A phenylalanine on a helix, with a threonine beside it and a proline-bearing loop nearby, marks the surface considered here. The target is an enoyl-CoA hydratase/isomerase from the Terrabacteria group, possibly a single domain of it, and the binder is a helical miniprotein of 64 residues. All structures and effects on binding described below come from prediction, not from experiment.

Target sequence: MTTQAPAYFTAFENLAMSRTDSGVLTVRFHTDGGPATFTGRTHTDFPRALFEIGEDRDNRVLVLTGTGDRFMTEIDGASLGAITKPAEWDRTLAEGRRVLQRLVDLEMPVIAAVNGPVSVHSEYALLADIVLAADTTVFSDFPHLTFGIVPGDGIQIAWEEALGVNRARHLALTQGSFTAEQAERWGAVAEVLPLEEVLPRALRLAEDLAARPLLLTRYLAVTLRQRISRRMAEALQTGMALEGLTAADLAHQG

Starting binder: MTFNKLINELFYEAVNPDVRRFLQSRRAEIFEMIGRLGEGEATEEEEKEFVDKIKEEKKKYLSR

This is the structural model for those sequences.
């Protein structure tokens, strides 16, 4: 018997991990223990973490959350590297494909505890099986259209699946946002709660799932995600390539 | 203020279409500075000068 946490729990500086005895793994996005700033390091590390999480059979349910009062609203632009250069985009594309395909193919239920605004990588939350959101949550995608690059990193697929094709296109084309209340009304969020209740509620749902038969919960994840898994395999690489092309185009606009 | 702080503030303000249009009009310069900072090719003084320039240009743009 071992009570020591696996080595990967501390291998990723922006992902804080803890697991209950029943196998509920919480992954919390953070920067130095506070609200997360998304970085190139996070972009590289999250698909690696998802691989380790999936290989660890002691994990029964994944809970994704942010720190403090926001899920992900800041980006360290300089850390992203020279993304207008195709050779650099190649690495970004590979990592971006891995992260979302691994997330939607993870053989355990995923619950997102959205602890407030998400303006960067909202697809990390919206692709979860159960999405709970603080009543202060606003979902948006400011980096892509603001800079004039195609939102092709999987957010376009996640928004379409969560909101329906017409709402997703409208919001993407107008750089719109949507609130927790709208998301609940539209079916993208299962429950809207006061901030302090979001994570505890996610953990209670996760513990209930972890108490059920192992193969039932693993195969629920597989069964319920067959459509989104196929959509990611079919469309994500094209989206990443078009995003990269529009990023490269920025280098020629001067 | 640092470059990253400026950019995140502009993202937040870009719900306003005029701020969004301003940011888009400067996107080539912004992406160039992103690349220079990421490669360690910009000094702290150059970063500050860029940030100050963008803030001043934004003021002028929005007062039109």
């Amino acid at each position: 018997m071992t009570t020591q946490a696996p080595a990967y729990f501390t291998a990723f500086e922006n992902l804080a991990m803890s697991r209950t005895d029943s196998g509920v793994l919480t992954v919390r996005f953070h920067t130095d223990g506070g609200p997360a700033t998304f970085t190139g390091r996070t972009h590289t590390d999250f698909p690696r973490a998802l691989f380790e999480i999936g290989e660890d059979r002691d994990n029964r349910v994944l809970v994704l959350t942010g720190t403090g009062d926001r899920f992900m609203t800041e980006i360290d632009g300089a850390s992203l590297g020279a993304i207008t250069k195709p050779a650099e985009w190649d690495r970004t594309l590979a990592e971006g494909r891995r992260v979302l395909q691994r997330l939607v193919d993870l053989e355990m239920p995923v619950i997102a505890a959205v602890n407030g605004p998400v303006s960067v990588h909202s697809e990390y939350a919206l692709l979860a099986d159960i999405v709970l959101a603080a009543d202060t949550t606003v979902f948006s995608d400011f980096p892509h259209l603001t800079f004039g690059i195609v939102p092709g990193d999987g957010i376009q697929i996640a928004w379409e699946e969560a909101l329906g094709v017409n709402r997703a296109r409208h919001l993407a084309l107008t750089q719109g946002s949507f609130t927790a209340e709208q998301a609940e009304r539209w079916g993208a969020v299962a429950e809207v709660l006061p901030l302090e209740e979001v994570l505890p509620r996610a953990l209670r749902l996760a513990e209930d799932l972890a108490a059920r038969p192992l193969l039932l919960t693993r195969y629920l994840a597989v069964t319920l995600r067959q459509r989104i898994s196929r959509r990611m395999a079919e469309a994500l690489q094209t989206g990443m390539a078009l995003e990269g092309l529009t990023a490269a185009d920025l280098a020629h606009q001067g | 203020m640092t470059f990253n702080k400026l950019i995140n503030e502009l993202f937040y303000e870009a719900v306003n279409p005029d701020v969004r249009r301003f940011l888009q009009s400067r996107r080539a310069e912004i992406f160039e500075m992103i690349g220079r900072l990421g490669e360690g090719e910009a000094t702290e003084e150059e970063e500050k000068e860029f940030v100050d320039k963008i803030k001043e240009e934004k003021k002028k743009y929005l007062s039109r």

Each mutant is built on, and compared with, the best design so far, called the baseline. The starting binder, which the model cannot place reliably on the target, is the first baseline.

The first mutant combines A14E and I34M, and the modelled interface improves. E14, on the binder's first helix, lies against target P143 and T146 and hydrogen-bonds to T146 and Q175. M34, on the second helix, rests on target G77 and I83. A polar anchor and a flexible nonpolar contact plausibly settle the binder together, though their shares cannot be separated. Both changes enter the baseline.

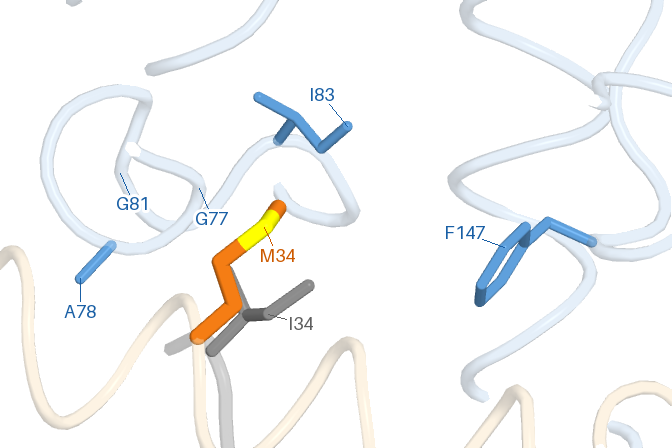
I34M near target G77, A78 and I83, with the old side chain gray, the new one orange and target residues blue. Only one of the repeated predictions is pictured each time, with dashes for its possible hydrogen bonds; the text counts only contacts that most of the models share.

With R27Y, G35N and L37M, all on the second helix, the modelled interface deteriorates sharply, and no dependable placement remains. In the baseline, R27 lies along target F147 and L250 and hydrogen-bonds to Q253, G35 grazes G81 and A82, and L37 meets A78. Tyrosine lacks arginine's flexible reach, and asparagine may crowd the space glycine leaves, but any of the three could be responsible.

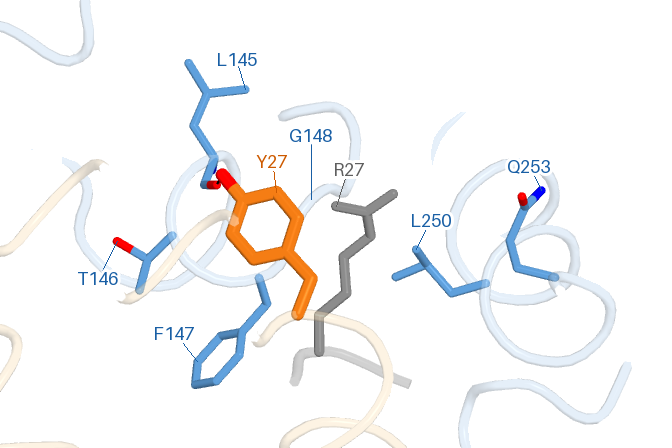
R27Y beside target F147, L250 and Q253.

F11Y with A28L makes the modelled interface deteriorate. On the first helix, Y11 keeps the phenylalanine's contacts with target I75, F142, P143 and F147. On the second, L28 presses on target L250 and Q253, where alanine only brushed L250. Elsewhere, binder E14 loses target P143, R27 loses L250 and M34 loses I83. The added bulk may shift the binder off its established contacts.

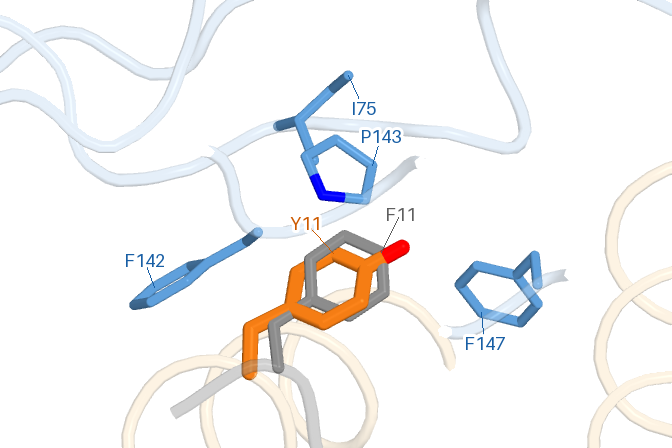
F11Y among target I75, F142, P143 and F147.

V15P and F31M together bring a large improvement in the modelled interface. Position 15, in a binder loop, has no lasting target contact before or after, although proline could stiffen that loop. On the second helix, M31 retains target I83, F147 and L250 but gives up the phenylalanine's T84 and I149. A slimmer, more pliable side chain may seat better here, though neither change is tested alone. Both join the baseline, in which binder F11 now lies against target S119, D141, F142 and P143.

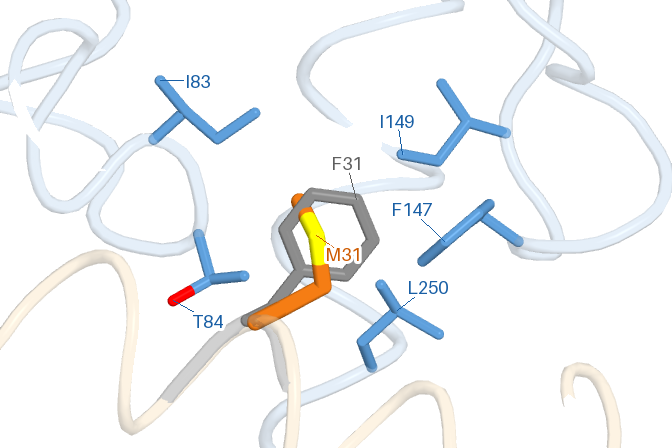
F31M among target I83, T84, F147, I149 and L250.

The next mutant carries F11I, Q24S and L37A, and the modelled interface deteriorates so far that the binder's position becomes uncertain. All three side chains shrink at points of contact: F11 at the target's F142–P143 loop, Q24 at T146 and L37 at A78. Their combined loss of surface is a possible cause.

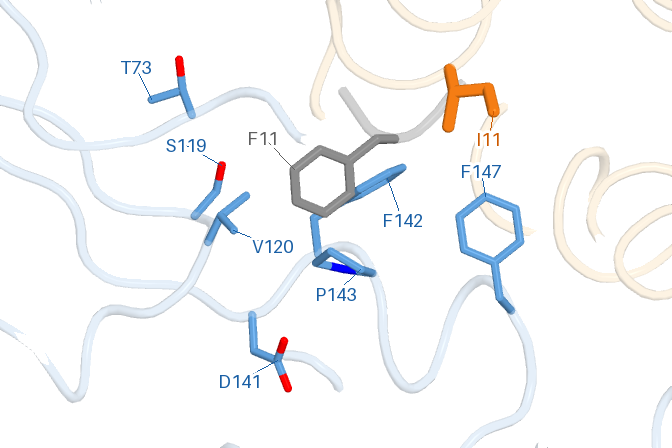
F11I near target S119, D141, F142 and P143.

Under E14A and N16D, the modelled interface deteriorates markedly. Alanine only skims target F142, and the glutamate's contact with P143 and hydrogen bonds to T146 and Q175 are gone. Binder loop position 16 has no persistent partner in either form, so the missing polar anchor is the likelier explanation.

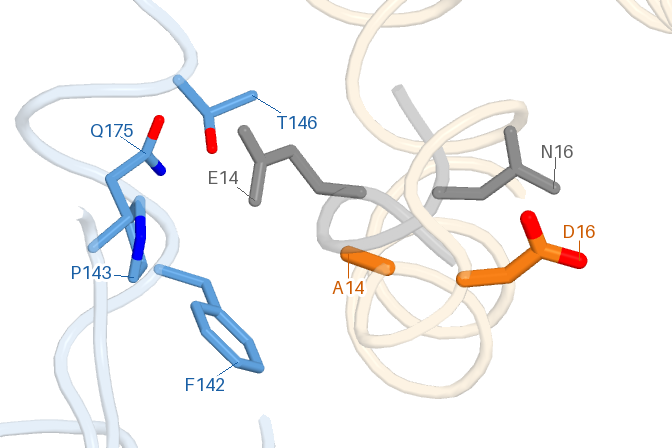
E14A and N16D, with target F142, P143, T146 and Q175.

Pairing N4T with F11L on the first helix causes a large deterioration of the modelled interface. T4 keeps the hydrogen bond to target D76 but lacks asparagine's bonds to the backbone of G77 and A78. L11 meets target F142 and F147, leaving S119, D141 and P143. Binder R20 gains target Q175 and M34 gains A78, while E14 no longer lies against T146, R27 loses L250 and M34 loses I83. Such scattered differences suggest that the whole binder sits differently.

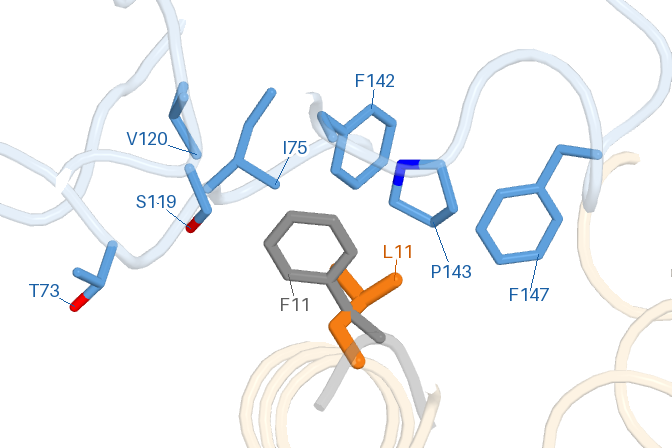
F11L near target F142, P143 and F147.

When F11K, G35L and E39D are introduced, the modelled interface deteriorates severely, leaving no trustworthy arrangement. Lysine brings a charge to the largely nonpolar contact with target F142 and P143, and leucine adds bulk near G81 and A82. Aspartate shortens binder E39, which rested on target A82 and formed a salt bridge with K85, albeit close to the like-charged E88. Each is a plausible cost.

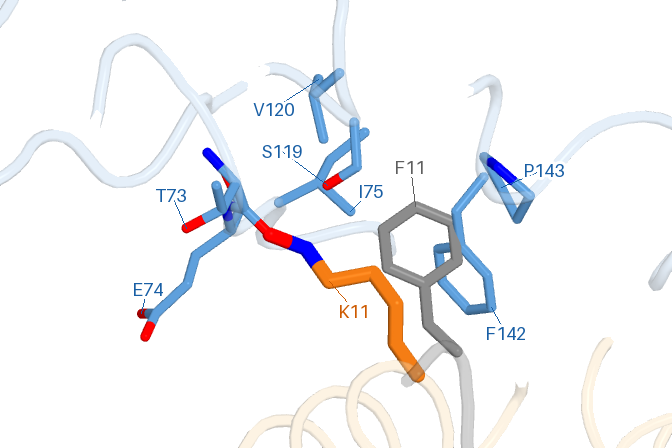
F11K near target I75, F142 and P143.

N4S, F11P and E14F likewise make the modelled interface deteriorate greatly, and the model cannot settle on a placement. Serine shortens the side chain that bonded to target D76, proline tends to disrupt a helix, and phenylalanine cannot replace the hydrogen bonds to target T146 and Q175. Three footholds of the first helix are altered at once.

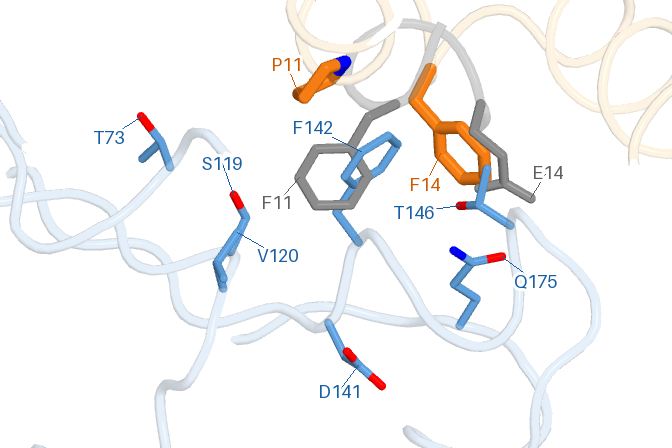
F11P and E14F, with target D141, F142, T146 and Q175.

For E14A with E32A, the modelled interface deteriorates steeply. A14 holds no steady contact with the target, and neither does binder position 32, before or after. This mutant shares only E14A with the one carrying N16D, which strengthens the inference that the glutamate's bonds to target T146 and Q175 matter.

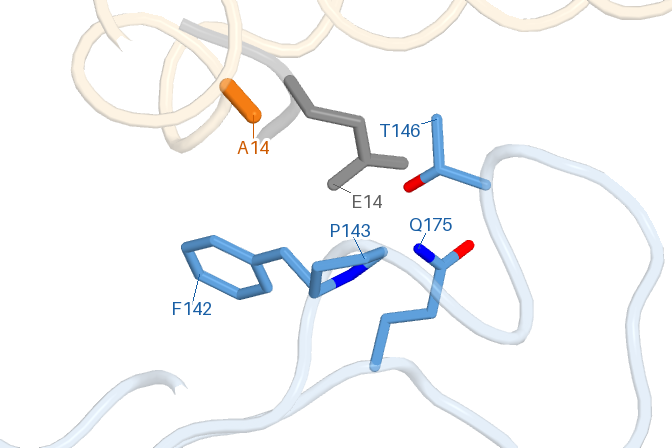
E14A facing target P143, T146 and Q175.

A mutant bearing F3H, L23I and R27K deteriorates heavily at the modelled interface and has no reliable position on the target. F3 had only brushed target A78, whereas L23 lay on T146 and R27 spanned F147, L250 and Q253. Isoleucine branches closer to the backbone than leucine, and lysine keeps arginine's charge without its flat, hydrogen-bonding head. Shape may therefore count here, although no single change is isolated.

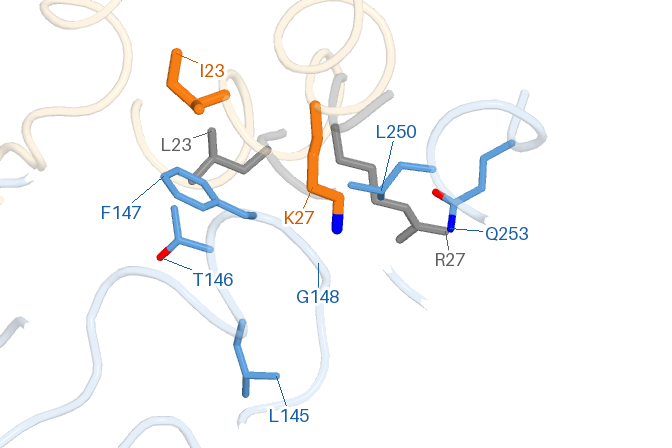
R27K and L23I beside target T146, F147, L250 and Q253.

Q24Y and L37V lead the modelled interface to deteriorate. Both positions keep their partners, target T146 and A78 respectively, while binder R20 gains target Q175 and M34 gains A78. However, binder N4 loses its hydrogen bonds to target D76 and the backbone of G77 and A78. The cost may lie in this loosening of the first helix, away from the changes themselves.

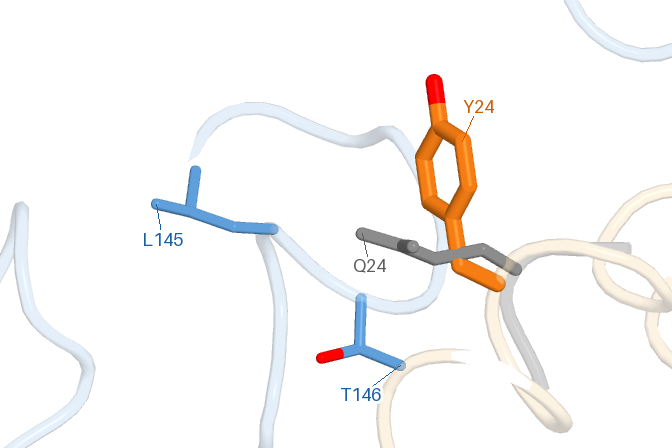
Q24Y next to target L145 and T146.

With N4T, F11L and A28V, the modelled interface improves. T4 again bonds to target D76 without the backbone bonds, L11 covers target F142, P143 and F147, and binder M34 gains A78. V28 only grazes target L250 and Q253. Yet A28V is all that separates this mutant from the much poorer N4T and F11L pair, so it makes the difference in this background. Its light contacts do not explain why, although the losses seen with that pair at E14, R27 and M34 do not recur. All three changes pass into the baseline.

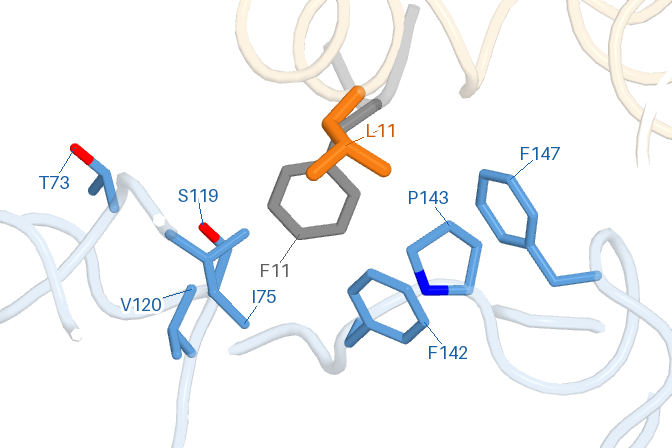
F11L among target I75, F142, P143 and F147.

E45Q and K53R leave the modelled interface essentially unchanged. Both sit on the binder's third helix and have no sustained target contact in either form, which fits the neutral result. The baseline stays as it is.

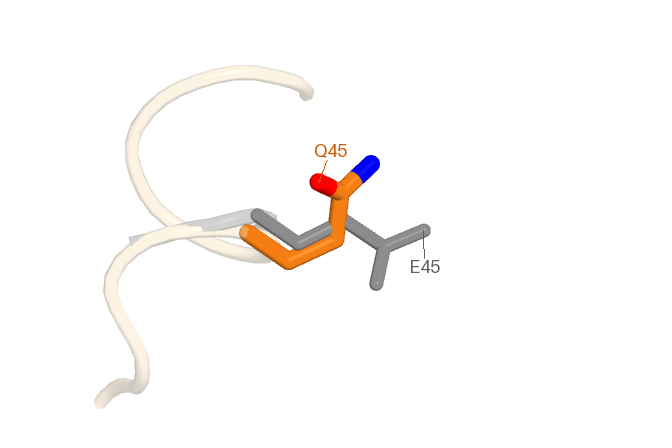
E45Q, with no target residue near enough to be drawn.

Combining E14A, N16D and I54L makes the modelled interface deteriorate. Once more alanine merely skims target F142, and the bonds to T146 and Q175 disappear. Binder positions 16 and 54, the latter on the third helix, make no regular contact. The glutamate thus appears to matter in this baseline too.

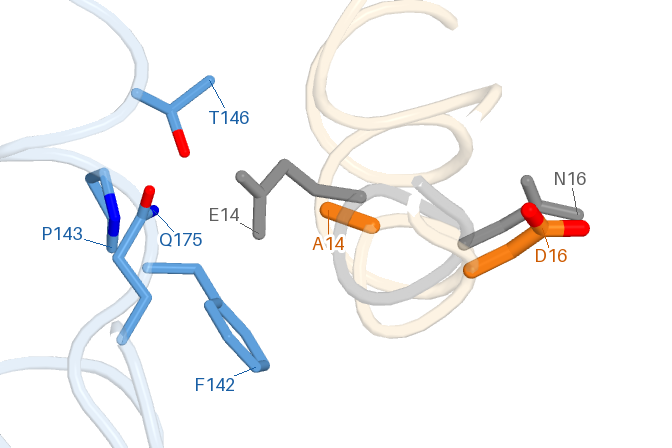
E14A and N16D near target P143, T146 and Q175.

R20L with M31W produces a large deterioration in the modelled interface. On the second helix, L20 meets target F142, where arginine lightly touched T146, T174 and Q175. W31 keeps methionine's partners, adds target T84 and I149, and hydrogen-bonds to the F147 backbone. Binder L11 gains target T146, and Y12 gains S119 and V120, but E14 loses P143 and its whole hold on T146. Either change may displace the first helix, and the new contacts apparently fail to compensate.

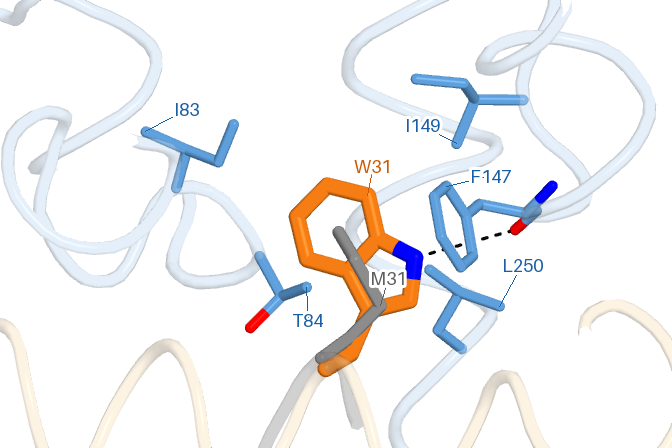
M31W among target I83, T84, F147, I149 and L250.

The best design overall is the baseline carrying N4T, F11L, A14E, V15P, A28V, F31M and I34M. Its modelled interface is greatly improved over the start and is predicted with confidence.

Final binder: MTFTKLINELLYEEPNPDVRRFLQSRRVEIMEMMGRLGEGEATEEEEKEFVDKIKEEKKKYLSR

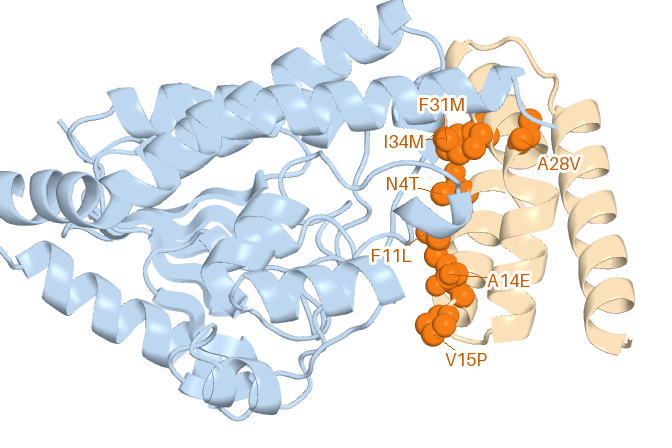
The final complex, with the target pale blue, the binder pale orange and side chains that differ from the start as orange spheres.

The predictions favor a binder that surrounds target F147 with leucines at 11 and 23, the long arm of arginine at 27 and methionine at 31. L11 also covers target F142 and P143, R27 reaches L250 and Q253, and M31 links to I83, which M34 shares while resting on G77 and A78. The best-supported polar requirement is glutamate at 14, bonded to target T146 and Q175. Around the edge, binder T4 bonds to target D76, N8 bonds to the I75 backbone, Q24 lies on T146, and E39 rests on A82 despite the nearby charge of E88. The T4 and L11 pair is favored only alongside valine at 28.

The predictions disfavor alanine at 14 most consistently. Mutants with aromatic residues introduced at 31, replacements for R27, larger residues at 35, or lysine or proline at 11 also fare poorly, though always in company with other changes. Extra contact is not enough in itself: the favored side chains fill the nonpolar surface around target F147 while leaving the glutamate's hydrogen bonds in place.